The target is flagellar assembly factor FliW from Bacillota.

Target sequence: MGKIKIETKYLEELEVENENILSFPNGILGFENSTRFVLIDFPNNSLFKFLQDVDNVDICFILINPWDFFEDYEIDIPDKELDTIDLNPQIENSLEVYSIVTLGNSLNESTANLLAPIIINIKSKIGKQYVLTYTSYSTKHKLIAKGADE

Starting minibinder sequence: SLESLSSEDKLAILFIYLLAIYARYGKSPGGERLERAMEEYYREVAPYLSPEEKEEMERMMEEVRRAR

Predicted complex (target, then binder):
Amino acid sequence: MGKIKIETKYLEELEVENENILSFPNGILGFENSTRFVLIDFPNNSLFKFLQDVDNVDICFILINPWDFFEDYEIDIPDKELDTIDLNPQIENSLEVYSIVTLGNSLNESTANLLAPIIINIKSKIGKQYVLTYTSYSTKHKLIAKGADE
Amino acid sequence: SLESLSSEDKLAILFIYLLAIYARYGKSPGGERLERAMEEYYREVAPYLSPEEKEEMERMMEEVRRAR
Repeated sequence: MGKIKIETKYLEELEVENENILSFPNGILGFENSTRFVLIDFPNNSLFKFLQDVDNVDICFILINPWDFFEDYEIDIPDKELDTIDLNPQIENSLEVYSIVTLGNSLNESTANLLAPIIINIKSKIGKQYVLTYTSYSTKHKLIAKGADE
Repeated sequence: SLESLSSEDKLAILFIYLLAIYARYGKSPGGERLERAMEEYYREVAPYLSPEEKEEMERMMEEVRRAR
């Protein structure tokens, strides 16, 4: 099992297994040339992850599992889109879904992009950003609903 | 390694800690460990922050503490 050293934007140099490198053949919206990423856990924090471009230290996305913040979140991904990440419906627990977080100028201004989740097949190591259709979700859902019901 | 991070990147890490602490209110007993990790990180980065940045971060940290 080969290991490589990568430079990360936020967490210094890390060693990662080659087999954990994710392929994004079409990149991410606005970063279409970034095709190789690794998921990195935030230290002592299971709620946030970094999606780090292994070839460009300055390109790093902050991810959440959207259901940790938005319990009623619903997605419908067409089979043809799942085919592009080699998803086999007979293999359980192979799909992971994340939302990109944009940090705001204050805590209550930070948002998640629920319109265009990141979908990853953890068995094939292929991922993509998919723009949901027929939804009222937006790119800027606030993570903290201050003053709302707890 | 801290000198290689921009001030903006240091603040981003602090924001992520604070968001995670907010998100764990009433959901997990692990919030104290996360808060301690954030405070240790803040102590290390504070010398690199402007007075304005420090005041803003300390205000947000106090807000999180009071929300408990």

All structures and binding effects described here come from computed models of the complex, not from measurements.

## Variant 1

Binder Phe15 rests against target Leu103, Asn105 and Ser106, and binder Tyr17 against target Phe42. How does Phe15Met + Tyr17Asp compare with the parent, the best design so far?

Prediction: The predicted effect is negative, so the starting design remains the parent. No reliable bound structure emerges. Losing two aromatic rings or putting a charge beside target Phe42 could be responsible.

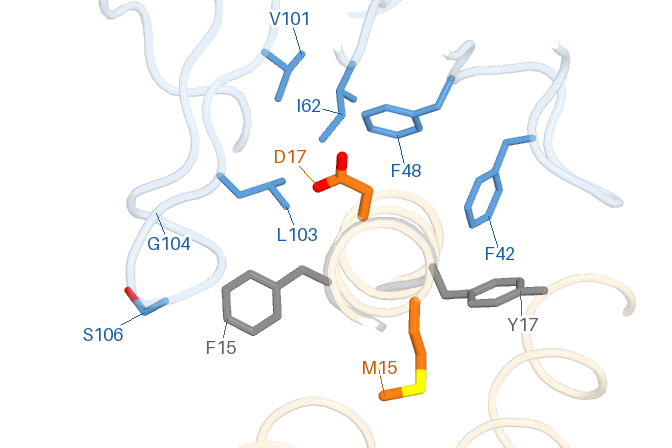
Phe15Met + Tyr17Asp near target Phe42, Leu103 and Ser106, with old side chains gray, new ones orange and target residues blue. Only one of the repeated predictions is pictured each time, with dashes for its possible hydrogen bonds; the text follows the consensus of the predictions, so the two can differ.

## Variant 2

Binder Tyr22, in the first helix, touches target Leu107 and Ile144. What happens when Tyr22Phe removes its hydroxyl?

Prediction: This variant is predicted to bind worse. Its placement on FliW is uncertain, so contacts cannot explain why the hydroxyl matters.

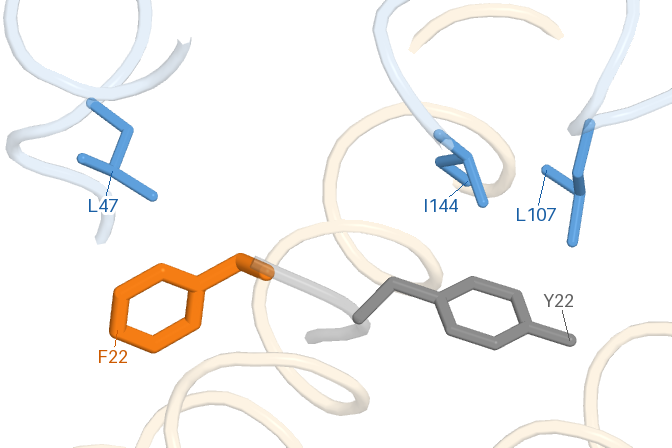
Tyr22Phe beside target Leu47, Leu107 and Ile144.

## Variant 3

Binder Ile13 meets target Tyr10 and Phe42, while binder Ala23 meets target Phe69. What does Ile13Ala + Ala23Met do?

Prediction: The pair is predicted to impair binding, and gives no dependable model of the complex. Alanine may leave the target's rings uncovered, or methionine may fit poorly, but the effects cannot be separated.

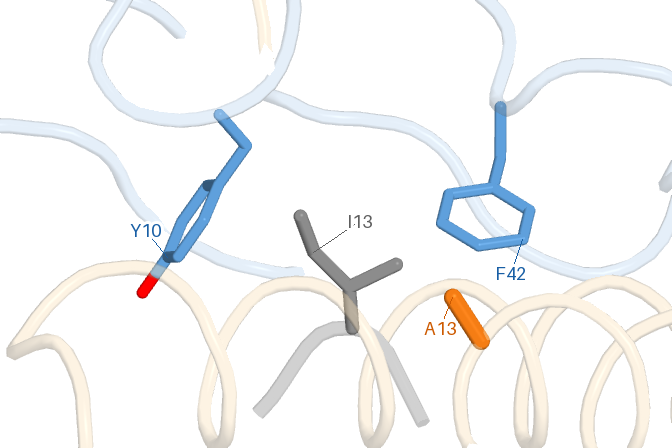
Ile13Ala with target Tyr10 and Phe42.

## Variant 4

Binder Ala12 only grazes target Tyr10 and Leu103, and binder Tyr17 leans on target Phe42. How does Ala12Thr + Tyr17Asn fare?

Prediction: It is predicted to bind far better and becomes the parent. Binder Thr12 packs against target Tyr10, and binder Asn17 hydrogen-bonds to target Asn45. Binder Arg24 also trades its bond to target Ser46 for bonds to the backbone of target Asp68 and Phe69. Fuller packing and better polar pairing probably help, though neither swap can be credited alone.

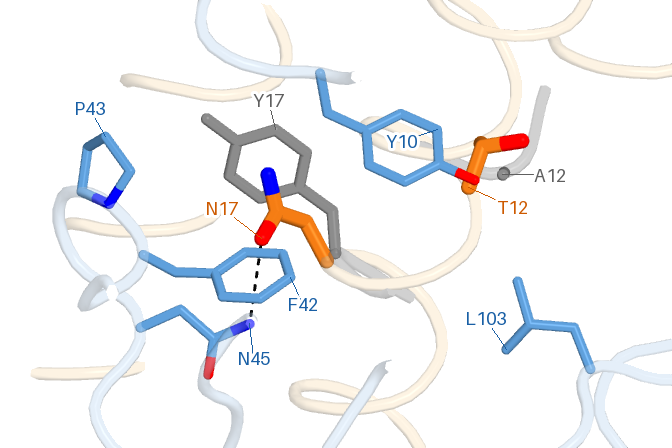
Ala12Thr + Tyr17Asn among target Tyr10, Phe42, Asn45 and Leu103.

## Variant 5

Binder Asp9 forms a salt bridge with target Lys9 and touches target Tyr10; binder Phe15 covers target Leu103, Ser106 and Leu107. What follows from Asp9Phe + Phe15Asn?

Prediction: These swaps are predicted to be deleterious. Binder Phe9 retains only target Tyr10, and binder Asn15 only target Leu107. The cost may come from the broken salt bridge, from a short polar side chain covering less of the leucines, or from both.

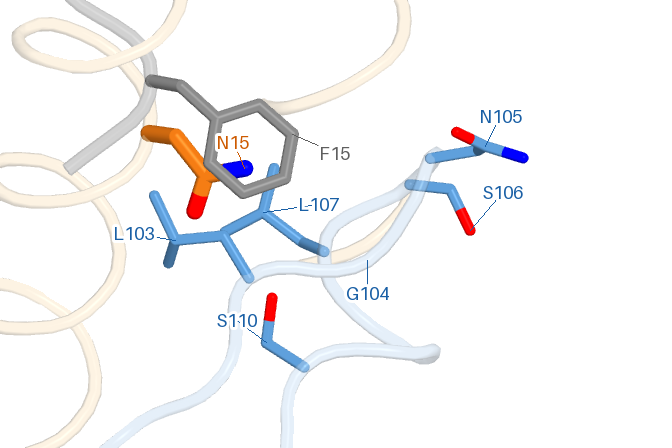
Phe15Asn facing target Leu103, Ser106 and Leu107.

## Variant 6

Binder Asp9 pairs with target Lys9, while binder Tyr25 hydrogen-bonds to target Ser46 and touches target Leu47. What is the effect of Asp9Gly + Tyr25Phe?

Prediction: The combination is predicted to be roughly neutral, and the parent stays. Binder Gly9 hardly reaches target Tyr10, and binder Phe25 has no persistent partner. New contacts, from binder Ser4 to target Glu12 and from binder Leu5 and Ile13 to target Leu11, may offset the losses.

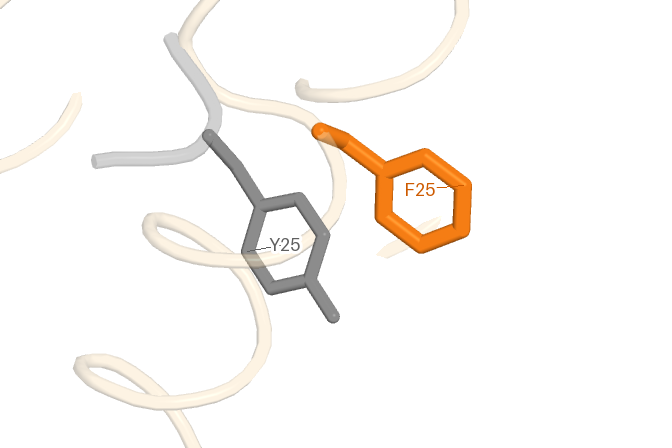
Tyr25Phe, with no target residue near enough to draw.

## Variant 7

Binder Ala23 sets its methyl group against target Phe69. How does Ala23Lys change things?

Prediction: The predicted effect is strongly negative. Binder Lys23 reaches target Leu47 and Phe69, but binder Ile16, Leu18 and Leu19 lose target Leu103, Leu107 and Leu143, respectively. In this parent, the lysine may shift the helix while finding no polar partner for its charge.

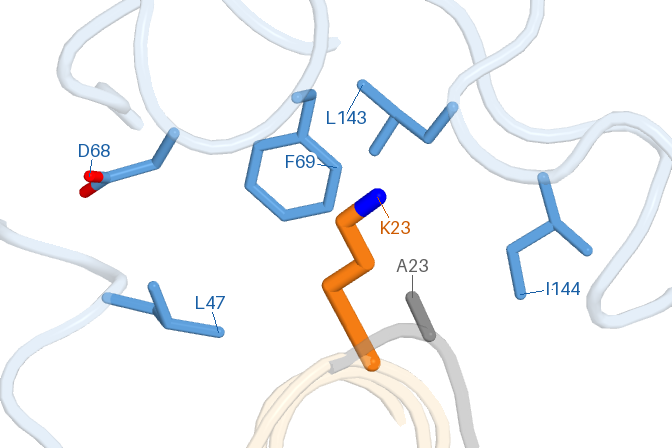
Ala23Lys near target Leu47, Asp68 and Phe69.

## Variant 8

Binder Arg24 lies against target Leu47 and Phe69 and hydrogen-bonds to the backbone of target Asp68 and Phe69. What does Arg24Gln do?

Prediction: The swap is predicted to impair binding. Binder Gln24 keeps only target Leu47, and neighboring binder Tyr25 loses target Ser46 and Leu47. Glutamine is probably too short to reach the backbone that arginine engages.

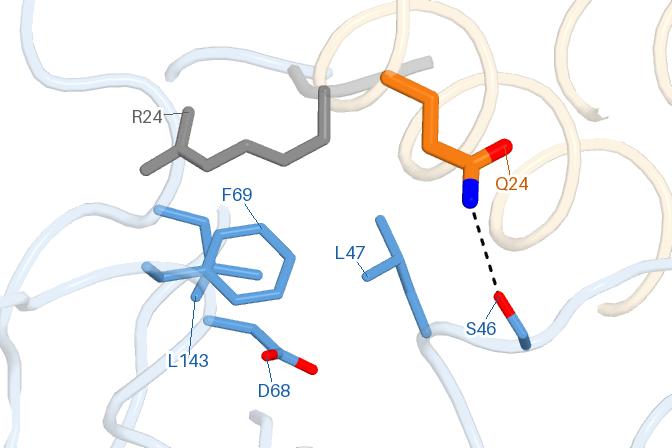
Arg24Gln with target Ser46, Leu47, Asp68 and Phe69.

## Variant 9

Binder Ile16 sits in a hydrophobic pocket formed by target Phe42, Phe48, Phe50, Ile62 and Leu103. How does Ile16Leu compare?

Prediction: The variant is predicted to bind far worse. Leucine touches the same pocket residues and adds a backbone hydrogen bond to target Asn45, so its own contacts do not explain the drop. Its different branching may reposition the helix, since binder Leu19 loses target Leu143 and binder Arg24 loses its bond to target Phe69.

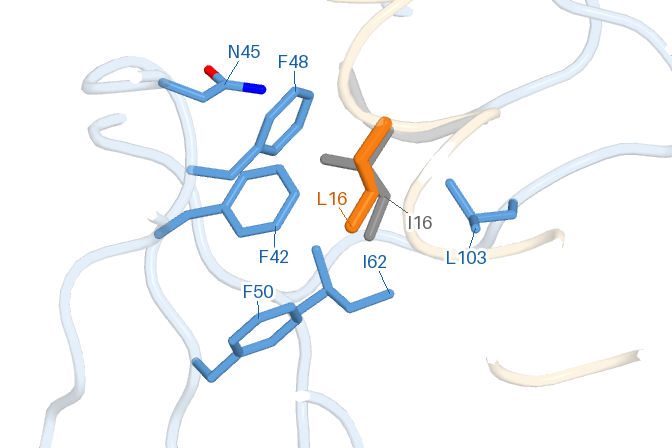
Ile16Leu amid target Phe42, Phe48, Phe50, Ile62 and Leu103.

## Variant 10

Binder Ala67, in the third helix, has no lasting contact with FliW. What comes of Ala67Asp?

Prediction: The swap is predicted to improve binding and is carried forward. Binder Asp67 hydrogen-bonds to target Asn108, while binder Glu63 and Ser4 gain bonds to target Ser106 and Glu12, respectively. A carboxylate readily accepts a hydrogen bond from an amide, which likely helps tether this helix.

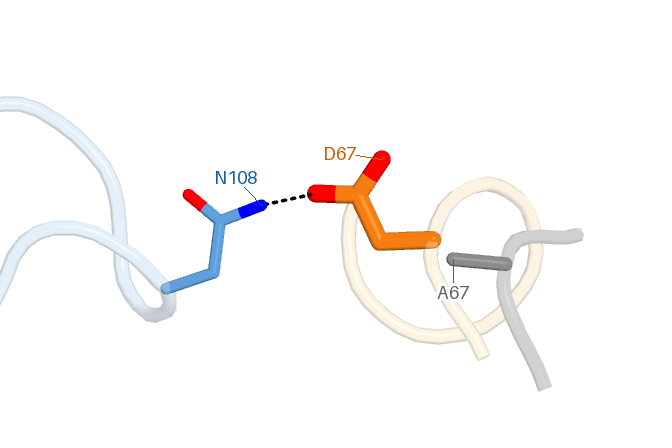
Ala67Asp beside target Asn108.

## Variant 11

Binder Ala23 still touches target Phe69. How does Ala23Lys fare in the parent carrying Asp67?

Prediction: It is predicted to be strongly deleterious. No trustworthy bound arrangement is available to explain the result, but binder Asp67 evidently does not suffice to accommodate the lysine.

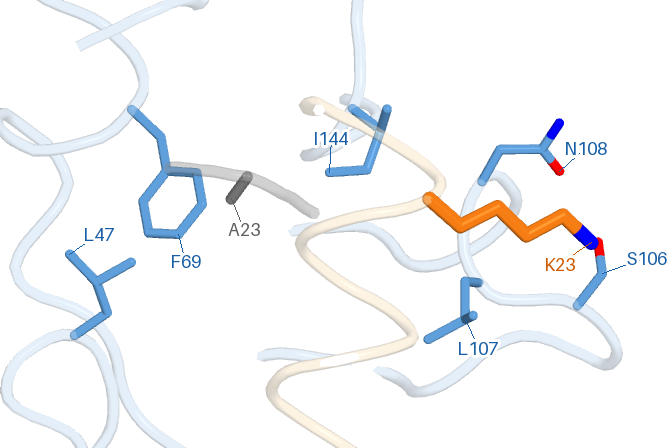
Ala23Lys with target Leu47, Phe69 and Ile144.

## Variant 12

Binder Phe15 contacts target Leu103, Ser106 and Leu107, and binder Ala23 contacts target Phe69. What does Phe15Lys + Ala23Lys do?

Prediction: The predicted effect is positive, and both swaps enter the parent. Binder Lys15 lies along target Leu103 and Leu107 and hydrogen-bonds to the backbone of target Gly104. Binder Lys23 touches target Leu47 and Phe69 and now bonds to the backbone of target Asp68.

Only Phe15Lys distinguishes this design from variant 11, so it rescues the binder carrying Lys23, perhaps by seating the helix where both amino groups find partners. Its effect without Ala23Lys is untested.

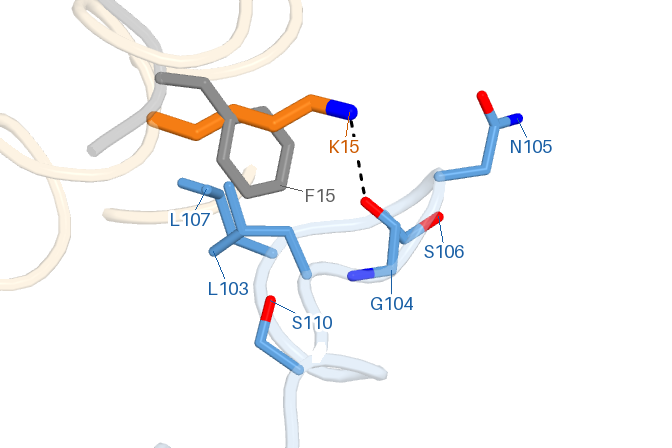
Phe15Lys alongside target Leu103, Gly104 and Leu107.

## Variant 13

Binder Asp9 pairs with target Lys9 and touches target Tyr10; binder Tyr22 rests on target Ile144. What happens with Asp9Trp + Tyr22Trp?

Prediction: This design is predicted to bind worse. Binder Trp9 contacts target Lys9 and Tyr10, and binder Trp22 spans target Leu143 and Ile144. The added packing may not repay the lost salt bridge, or the bulky rings may fit awkwardly.

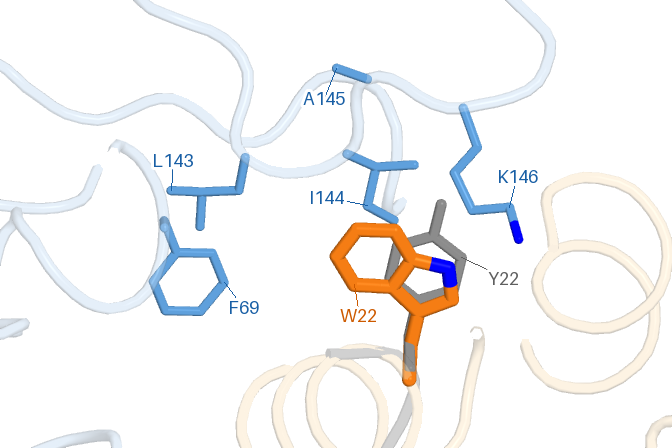
Tyr22Trp near target Phe69, Leu143 and Ile144.

## Variant 14

Binder Arg59, in the third helix, has no consistent target partner. Does Arg59Met change anything?

Prediction: The predicted effect is about neutral, and the parent keeps arginine. Methionine finds no stable contact either, suggesting that this position contributes little to the interface.

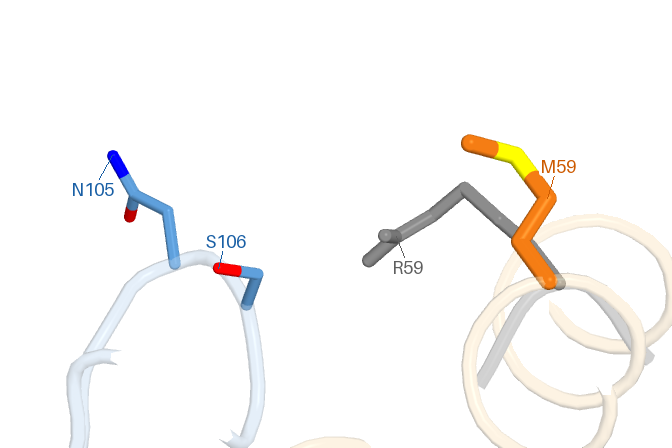
Arg59Met with target Asn105 and Ser106.

## Variant 15

Binder Asn17 touches target Phe42 and bonds to target Asn45, while binder Leu19 nestles among target Phe48, Leu107 and Ile144. How does Asn17Thr + Leu19Asn fare?

Prediction: The pair is predicted to impair binding severely, with no convincing placement on FliW. Burying a polar amide among hydrophobic residues is a plausible cause, and threonine may also miss the bond to target Asn45.

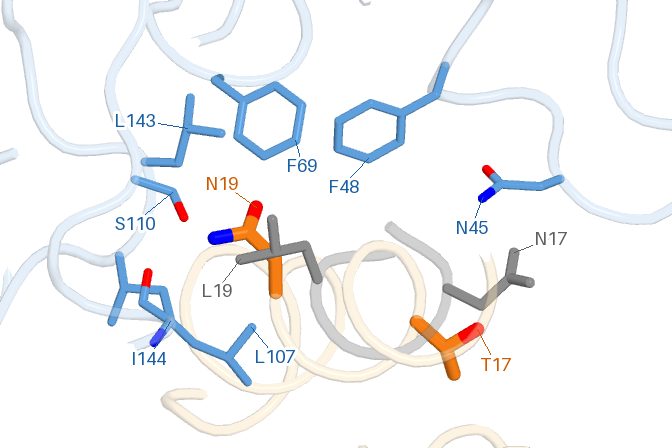
Asn17Thr + Leu19Asn among target Asn45, Phe48, Leu107 and Ile144.

## Variant 16

Binder Lys23 touches target Leu47 and Phe69 and bonds to the backbone of target Asp68; binder Val64 just brushes target Leu107. What follows from Lys23Val + Val64Tyr?

Prediction: Together they are predicted to be deleterious. Binder Val23 keeps the hydrophobic contacts but cannot supply the hydrogen bond, and binder Tyr64 makes no lasting contact. The missing bond is a likely contributor, although the tyrosine may have its own cost.

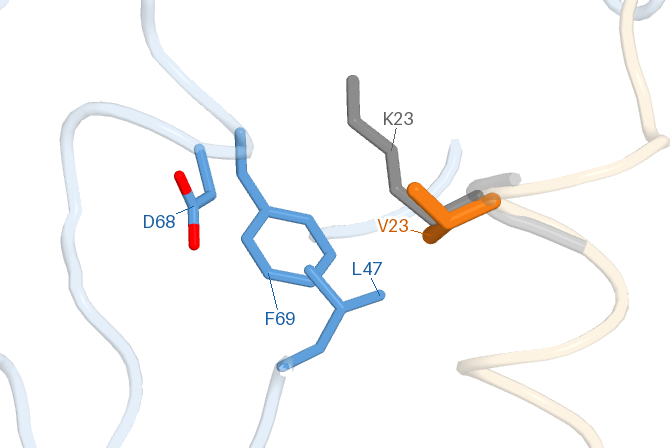
Lys23Val facing target Leu47, Asp68 and Phe69.

## Variant 17

Binder Ile13 meets target Tyr10, Phe42 and Phe50, and binder Leu19 meets target Phe48, Leu107 and Ile144. What is the effect of Ile13Val + Leu19Phe?

Prediction: The variant is predicted to bind much worse. Binder Val13 keeps only target Tyr10. Binder Phe19 adds target Phe69 and Leu143, but binder Leu18 and Met60 lose target Leu107, and binder Ala20 loses target Phe48. The ring may wedge the surfaces apart while valine leaves a gap.

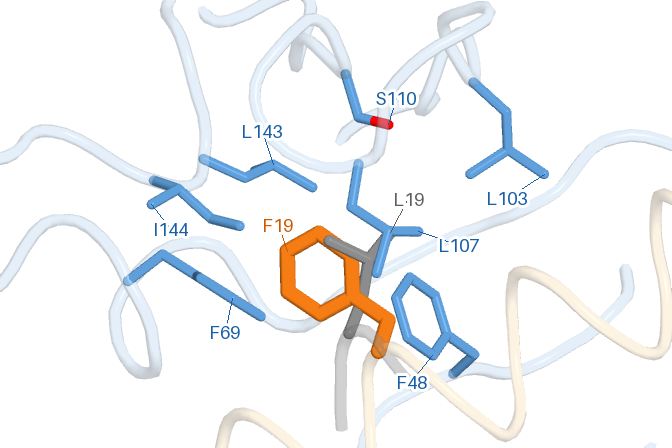
Leu19Phe amid target Phe48, Phe69, Leu107, Leu143 and Ile144.

## Variant 18

Binder Glu44, in the second helix, has no regular target contact, whereas binder Met60 touches target Leu107. What does Glu44Gln + Met60Leu do?

Prediction: The swaps are predicted to be essentially neutral and are not kept. Binder Leu60 still touches target Leu107, so either hydrophobic side chain seems adequate. Binder Glu63 loses its packing against target Leu107 and its bond to the backbone of target Asn108, with little apparent net cost.

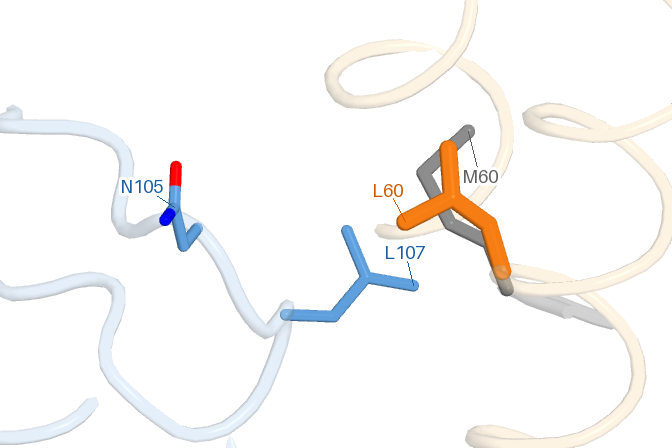
Met60Leu beside target Asn105 and Leu107.

## The best design and what FliW favors

Variant 12 is the best overall. It carries Ala12Thr + Phe15Lys + Tyr17Asn + Ala23Lys + Ala67Asp and is predicted to bind far better than the start, with a confidently modelled interface.

Final sequence: SLESLSSEDKLTILKINLLAIYKRYGKSPGGERLERAMEEYYREVAPYLSPEEKEEMERMMEEVRRDR

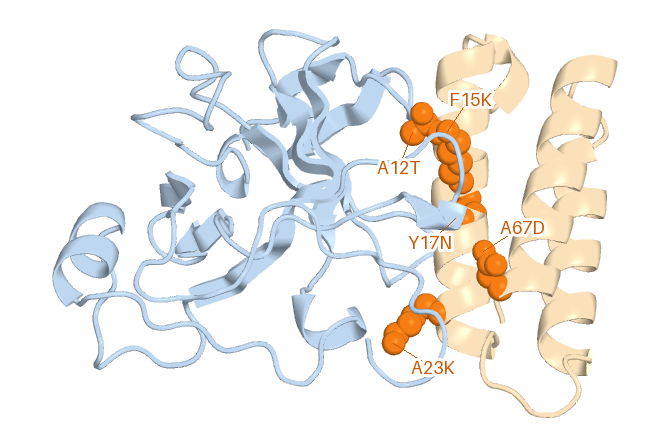
The final complex, with the target pale blue, the binder pale orange and side chains that differ from the start as orange spheres.

The predictions favor a first helix with a closely fitted aliphatic center: binder Ile13 against target Tyr10, Phe42 and Phe50, binder Ile16 in the phenylalanine-rich pocket, and binder Leu19 among target Phe48, Leu107 and Ile144. Nearby, binder Tyr22 is preferred to phenylalanine.

Around this center, they favor polar side chains with defined partners: binder Thr12 against target Tyr10, binder Asn17 with target Asn45, and binder Asp67 with target Asn108. Binder Lys15 and Lys23 are favored together, each combining hydrophobic packing with a bond to the target backbone. Binder positions 44 and 59 appear tolerant, and position 60 accepts methionine or leucine.

The models disfavor leucine at binder position 16, glutamine at 24, and lysine at 23 while 15 remains phenylalanine. Paired swaps also argue, less directly, against shrinking position 13, putting a polar or aromatic residue at 19, or replacing binder Asp9 with a large ring.